# Side-chain replacements in a minibinder for a Holliday junction resolvase-related protein

The target is a Holliday junction resolvase-related domain-containing protein from Spirochaetales, possibly just one domain of it: MKIGALLSAARTGRRMKQERAEAVRRSRAVLGGQMAEKISPWLPDFPADPTEVHFLGSPVDFIAFSGAASGCVSEVLFIEVKTGASRLSPVEESLQKAVEQGRVRYTVYRPPL

The starting binder has 71 residues: QRYSYPRLSPEEAEAAFRRIHERLEAREAAGRLSEAEERAFLLEQGREELGIESDDDSFYQLLAEAVQAVQ

Predicted complex (target, then binder):
Amino acid sequence: MKIGALLSAARTGRRMKQERAEAVRRSRAVLGGQMAEKISPWLPDFPADPTEVHFLGSPVDFIAFSGAASGCVSEVLFIEVKTGASRLSPVEESLQKAVEQGRVRYTVYRPPL
Amino acid sequence: QRYSYPRLSPEEAEAAFRRIHERLEAREAAGRLSEAEERAFLLEQGREELGIESDDDSFYQLLAEAVQAVQ
Repeated sequence: MKIGALLSAARTGRRMKQERAEAVRRSRAVLGGQMAEKISPWLPDFPADPTEVHFLGSPVDFIAFSGAASGCVSEVLFIEVKTGASRLSPVEESLQKAVEQGRVRYTVYRPPL
Repeated sequence: QRYSYPRLSPEEAEAAFRRIHERLEAREAAGRLSEAEERAFLLEQGREELGIESDDDSFYQLLAEAVQAVQ
């Protein structure tokens, strides 16, 4: 067995593995925004329990009702997931401002039936 | 009863949802699923892979969105 051929094959295999790993990372970066958004309820430090989270999609990614699973809502959360350099859209910013300024109402609508 | 659910690393979560997606595809290849059958299948897979159980329709939608988002 030639030692030079063995070392060359090992270097070639390692380079191929590195190139594949980089390709996977690039593919994840291109697709990561929607995936990161949708799996976020199961990730560390997500501020709500998945059983109390609702996917909304627009104008905010999620709404959560802390305590709802136990029958007592203690907090309502509007949760936007941002990855990388993504920024809030104008509508998302306007929602954030409305919530932060306390411009939130609860109401009961009874349709005329 | 509310359950505390373990949180996953991003890699673990991605892998779990990919396994669920692949099993759903394999099940669909064996025959068309009704909406009720797909719901039951996904909830069982979520329980097995994620340790999460809920009868809430919003939970099913959350789970389904995550499964669709991978691959």

The target site combines a largely hydrophobic helical stretch (Met35, Lys38, Ile39, Pro41, Trp42), a loop from Leu43 to Thr51, and strand residues Val53, His54, Phe55 and Phe62. The binder meets it mainly with its N-terminal loop and its first and third helices.

Every structure and outcome here comes from computation, not measurement. Each variant is built on the best design so far, called the parent, and compared with it. Replacements always refer to the binder.

## E14Y and L50R

This variant ranks far worse than the starting design and has no reliable pose. In the parent, Glu14 forms a salt bridge with the target's Arg28 and rests on Met35, while Leu50 in the second helix lies against the target's Trp42. Tyrosine removes the negative charge, and arginine brings a positive one to a hydrophobic contact. Either could be responsible.

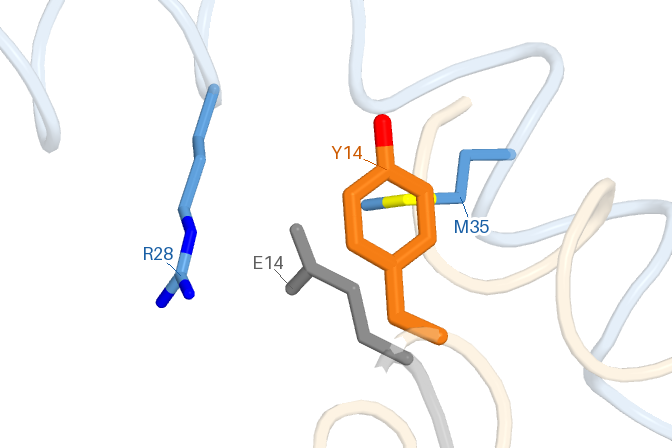
Superposed view of E14Y near the target's Arg28 and Met35, with the old side chain gray, the new one orange and target residues blue. In every panel, a dashed line is a polar contact in that particular model; the text follows the consensus of the predictions, so the two can differ.

## R2Y, L8M and S58M

Computed binding drops sharply, and the complex cannot be modelled with confidence. Arg2 has no steady contact in the parent. Leu8 hydrogen-bonds to the target's Trp42 backbone to backbone, which methionine could also do. Ser58 sits against the target's His54, where a longer side chain may not fit, although that replacement is not isolated.

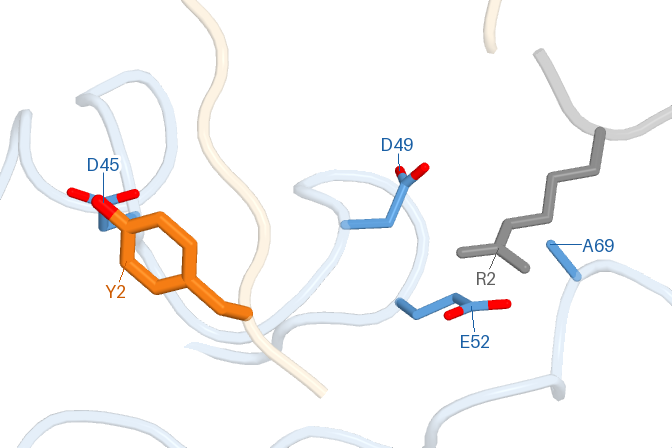
Superposed view of R2Y with the target's Asp45, Asp49, Glu52 and Ala69.

## P10D, L63E and E65M

Together these are computed to be strongly unfavorable, leaving the pose uncertain. The parent's Pro10 grazes the target's Ile39 and Leu43, and Leu63 grazes its Trp42. Both become acidic, plausibly a poor match for such nonpolar neighbors. Methionine also gives up Glu65's salt bridge to the target's Lys38.

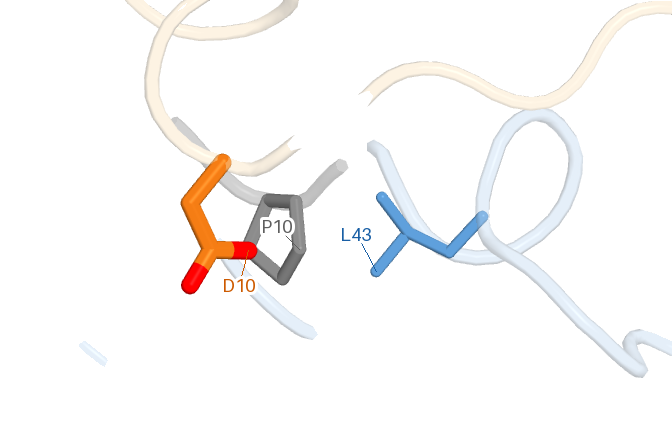
Superposed view of P10D beside the target's Leu43.

## L8Y, I52V and F59Y

The variant ranks better and becomes the parent. Tyr8 keeps the backbone hydrogen bond to the target's Trp42, and Val52, like the isoleucine before it, only brushes Trp42 and Thr51. The visible change is in the third helix, where Phe59 lay against the target's Pro50 and Thr51 and Tyr59 lies against Pro50 and Trp42. Aromatic packing on the tryptophan may help, but the gain belongs to the set.

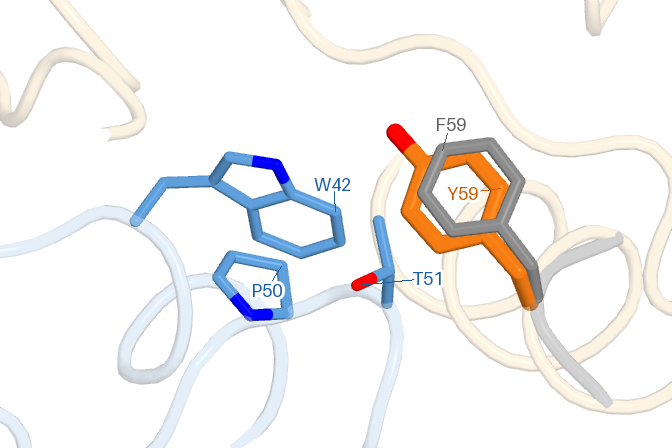
F59Y with the target's Trp42, Pro50 and Thr51.

## S58L and A66W

The pair is predicted to destabilize the complex greatly, and no dependable pose emerges. Both positions hold small residues at the interface, Ser58 against the target's His54 and Ala66 against its Trp42. Larger side chains probably keep the third helix from seating. This is the second steep loss involving a bulkier residue at position 58.

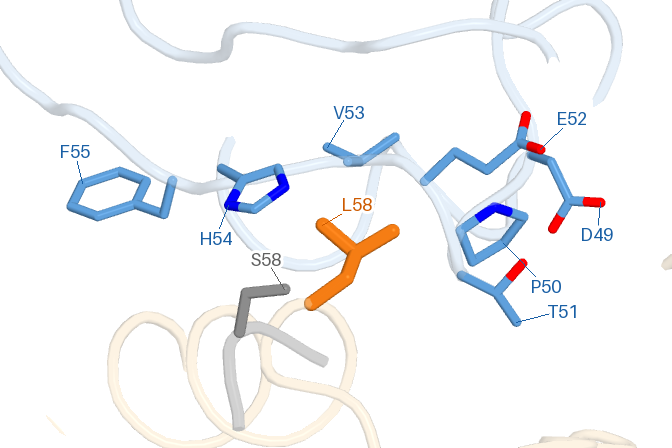
Superposed view of S58L with target residues Asp49 through Phe55.

## L43F, E65N and Q68E

Computed binding goes up, and all three are carried forward. Binder positions 43 and 68 have no steady target contact before or after. Asn65 trades the salt bridge with the target's Lys38 for simple packing, so that charge pair appears dispensable. Meanwhile, the binder's Tyr59 gains a hydrogen bond to the target's Trp42, and Leu63 now packs against the same residue. A closer fit around the tryptophan may explain the gain.

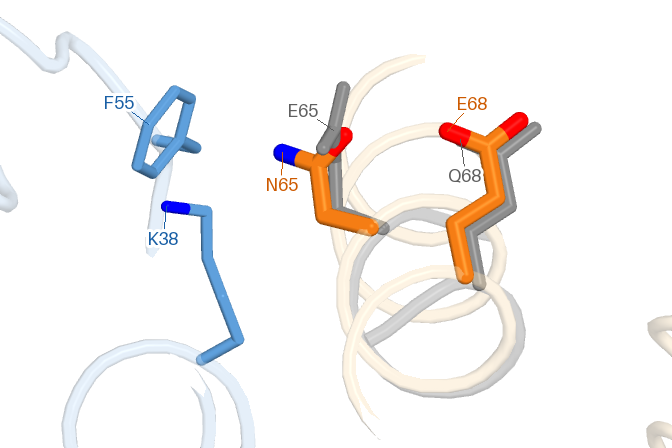
E65N and Q68E with the target's Lys38 and Phe55.

## L50W, L62D and A69V

This combination ranks far worse, with no trustworthy pose. The parent's Leu62 nestles among the target's Pro41, Trp42, Pro50, Val53, Phe55 and Phe62. Burying aspartate there should be costly, since its charge loses water without finding a partner. The other replacements add bulk where Leu50 meets the target's Trp42 and Ala69 meets its Lys38, and may contribute.

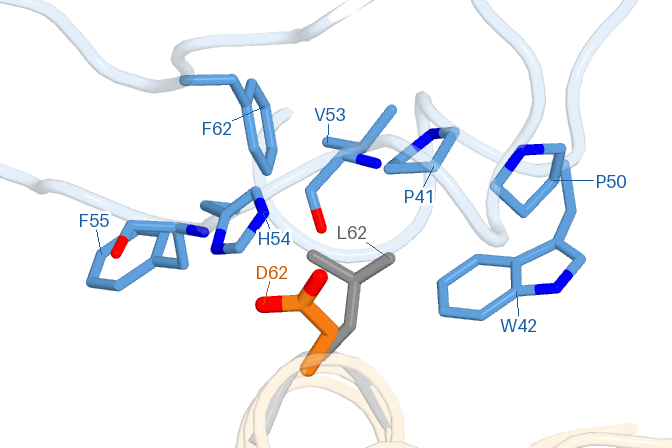
Superposed view of L62D among the target's Pro41, Trp42, Pro50, Val53, His54, Phe55 and Phe62.

## H21L and E25R

These replacements are predicted to boost binding, and the variant becomes the parent. Both lie in the first helix, and neither position touches the target steadily before or after. Elsewhere, the binder's Arg7 gains packing on the target's Phe46, while Asn65 loses its packing on Lys38. The contacts offer no clear explanation, though an effect on the binder's own fold is possible.

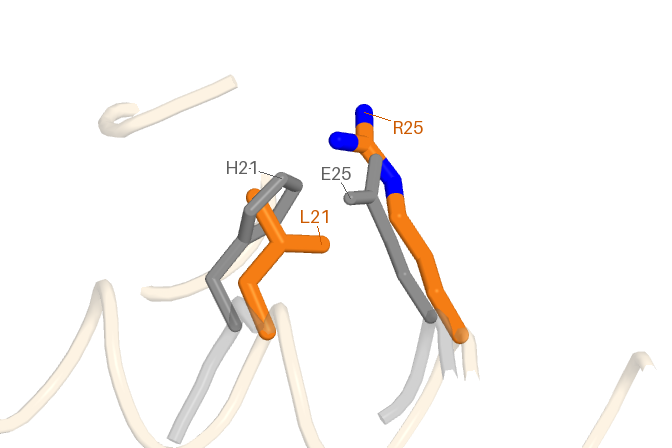
H21L and E25R, with no target residue close enough to draw.

## S4T, E14I and R39K

Computed binding is essentially unchanged, so the parent stays. Binder positions 4 and 39 remain without steady contacts. By now Glu14 only packs on the target's Met35, with no salt bridge to lose, and isoleucine extends that contact to Ile39. The binder's loop also rearranges: Tyr5 loses its hydrogen bond and packing with the target's Ala48 and gains Thr51, while Arg7 bonds to the Ala48 backbone. These changes may offset one another.

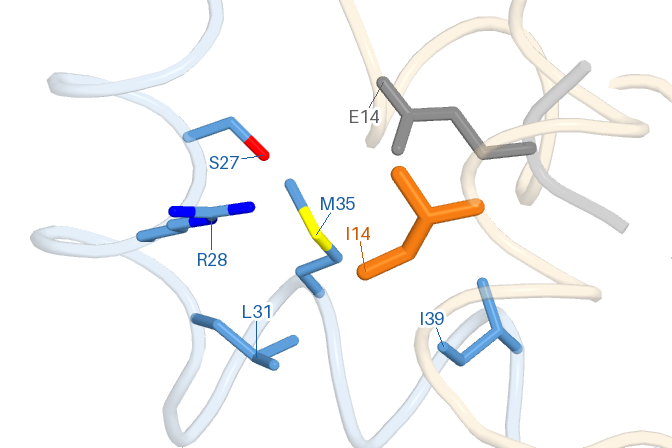
E14I with the target's Ser27, Arg28, Leu31, Met35 and Ile39.

## R2P and G31S

The pair is predicted to diminish binding and is not kept. Both are loop positions with no steady target contact in either design. Even so, the binder's Tyr5 loses its hydrogen bond and packing with the target's Ala48, and Arg7 loses its packing on Phe46. Adding proline and removing glycine both restrict the backbone, so the cost may be conformational.

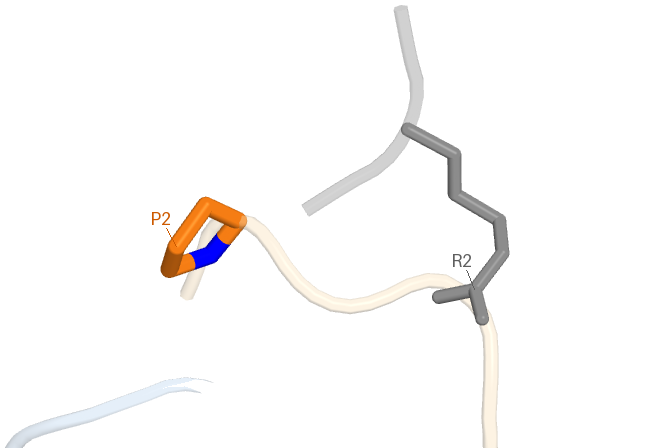
Superposed view of R2P, with no target residue close enough to draw.

## E14I and D56S

This variant ranks level with the parent, which is retained. Ile14 again reaches the target's Ile39 as well as Met35, and again the variant shows no net gain. Ser56 drops aspartate's faint contact with the target's Thr51, and Asn65 regains Lys38. Tyr5 and Arg7 lose the same contacts as in the preceding variant, so those losses alone probably do not explain its decline.

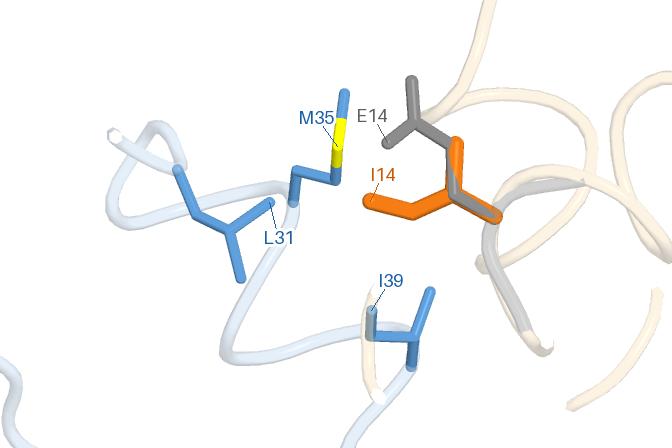
Superposed view of E14I with the target's Leu31, Met35 and Ile39.

## R7H, L50I and A66L

The set is computed to be highly unfavorable, and the binder's placement becomes uncertain. The parent's Arg7 hydrogen-bonds to the backbone of the target's Leu43 and Phe46 and packs along them and Pro44. Histidine is probably too short to do the same. Beside the target's Trp42, isoleucine changes the branching at position 50 and leucine enlarges Ala66, so crowding is another candidate.

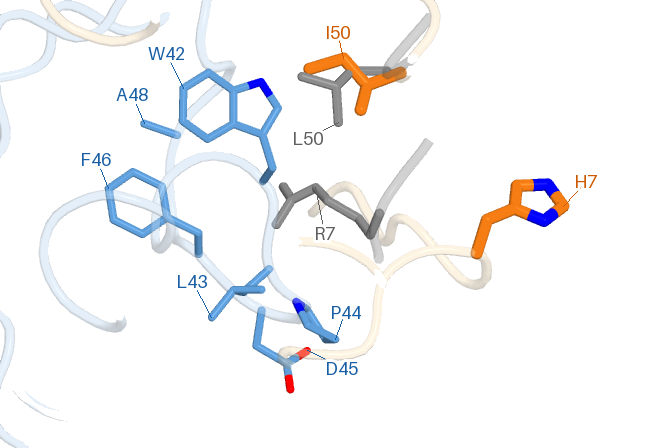
Superposed view of R7H and L50I with the target's Trp42 through Phe46 and Ala48.

## A30E and Q45L

Computed binding goes down, and the parent stays. These positions, in the first and second helices, make no steady target contact with either the old or the new residues. The binder's Arg7 gains a hydrogen bond to the backbone of the target's Ala48, while Tyr5 stops packing on it. Such small shifts leave the decline unexplained.

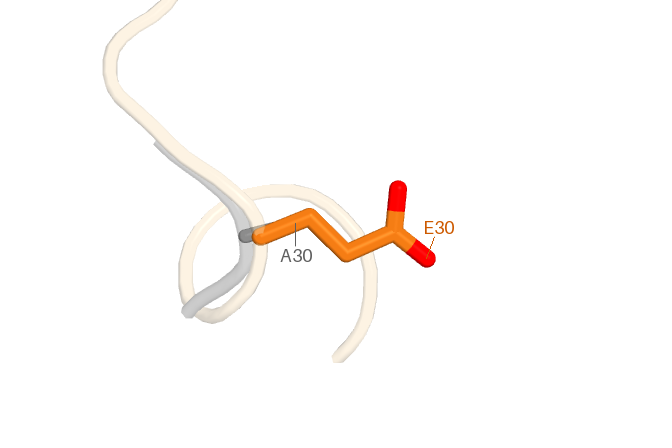
Superposed view of A30E, with no target residue close enough to draw.

## Y5I, R7V and F17M

These replacements are predicted to diminish binding severely, and the pose shifts. The parent's Tyr5 hydrogen-bonds to the backbone of the target's Ala48 and packs on Ala48, Asp49 and Pro50. Ile5 and Val7, whose side chains cannot form hydrogen bonds, make no steady contact at all. Tyr8 loses its backbone bond to the target's Trp42 as well. In the first helix, Met17 keeps Phe17's contact with Trp42 but not with Ile39. Release of the N-terminal loop is the likeliest cause.

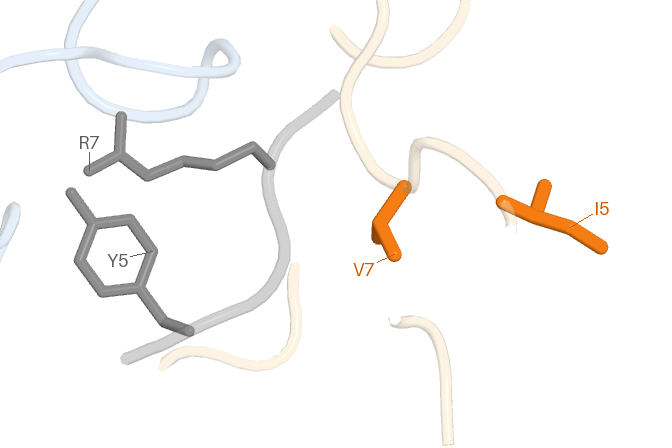
Superposed view of R7V and Y5I, with no target residue close enough to draw.

## E14W, F17A and N65D

The variant ranks far worse and yields no credible pose. Alanine removes the Phe17 ring that covers the target's Ile39 and Trp42, probably leaving a gap. Tryptophan may be too large where Glu14 meets the target's Met35, as tyrosine may have been earlier. Asn65 only skims the target's Lys38 and Phe55, and any attraction between aspartate and that lysine does not rescue the set.

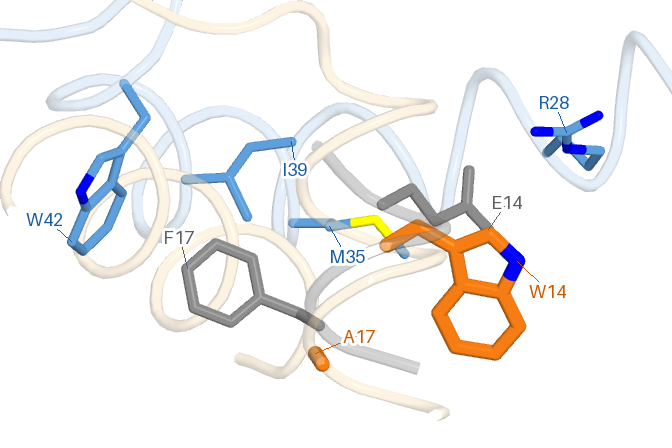
Superposed view of E14W and F17A with the target's Arg28, Met35, Ile39 and Trp42.

## S54L, L62N and L63W

The three are predicted to destabilize the complex heavily, with no well-defined pose. Asparagine is neutral but still polar, so like aspartate it seems ill suited to the hydrophobic pocket that Leu62 fills. Tryptophan at position 63 may also crowd the target's Trp42. Ser54 has only a marginal contact with the target's Thr51 to lose.

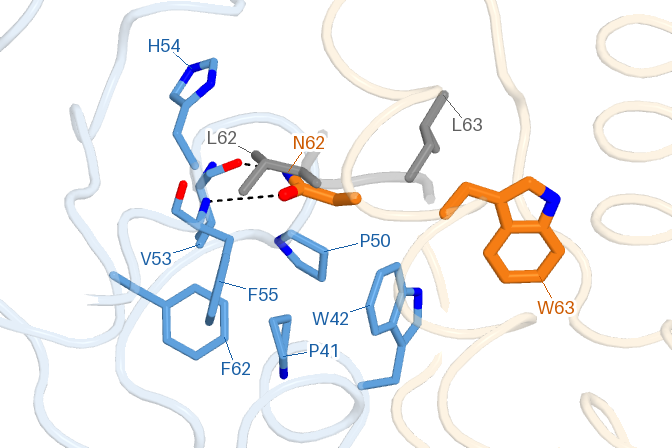
L62N and L63W with the target's Pro41, Trp42, Pro50, Val53, His54, Phe55 and Phe62.

## The resulting design

The best design carries L8Y, H21L, E25R, L43F, I52V, F59Y, E65N and Q68E. It ranks far better than the start, and its interface is predicted with confidence.

Its sequence is: QRYSYPRYSPEEAEAAFRRILERLRAREAAGRLSEAEERAFLFEQGREELGVESDDDSYYQLLANAVEAVQ

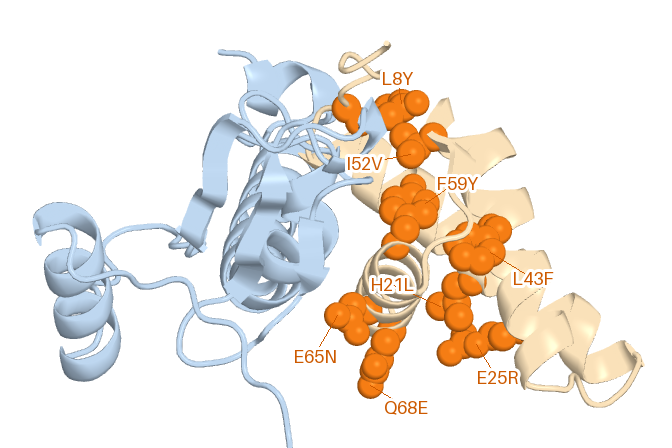
The whole complex, with the target pale blue, the binder pale orange and side chains that differ from the start as orange spheres.

## What this target wants

Because replacements always come in groups, preferences at single positions are inferences.

The predictions favor a close, mostly hydrophobic enclosure of the target's Trp42. The binder builds it from an aromatic ring at 17, leucines at 50, 62 and 63, a small alanine at 66, and a tyrosine at 59 that both packs and hydrogen-bonds. Leu62 also fills the neighboring nonpolar pocket. They favor holding the target's loop with Tyr5 and Arg7, whose long side chains combine packing with hydrogen bonds to its backbone, alongside the backbone bond from position 8 to Trp42.

At the rim, the favored design keeps small residues at 58 and 69, against the target's His54 and Lys38, while Pro10, Ala13 and Val70 cover its Leu43, Ile39 and Met35. Position 14 accepts glutamate or isoleucine, and neither starting salt bridge appears necessary.

The predictions argue against polar or charged residues at 62, charge at 50 or 63, added bulk at 58 or 66, large aromatics at 14, and shorter side chains at 5, 7 or 17. Replacements away from the interface move computed binding in both directions, so they cannot be assumed harmless.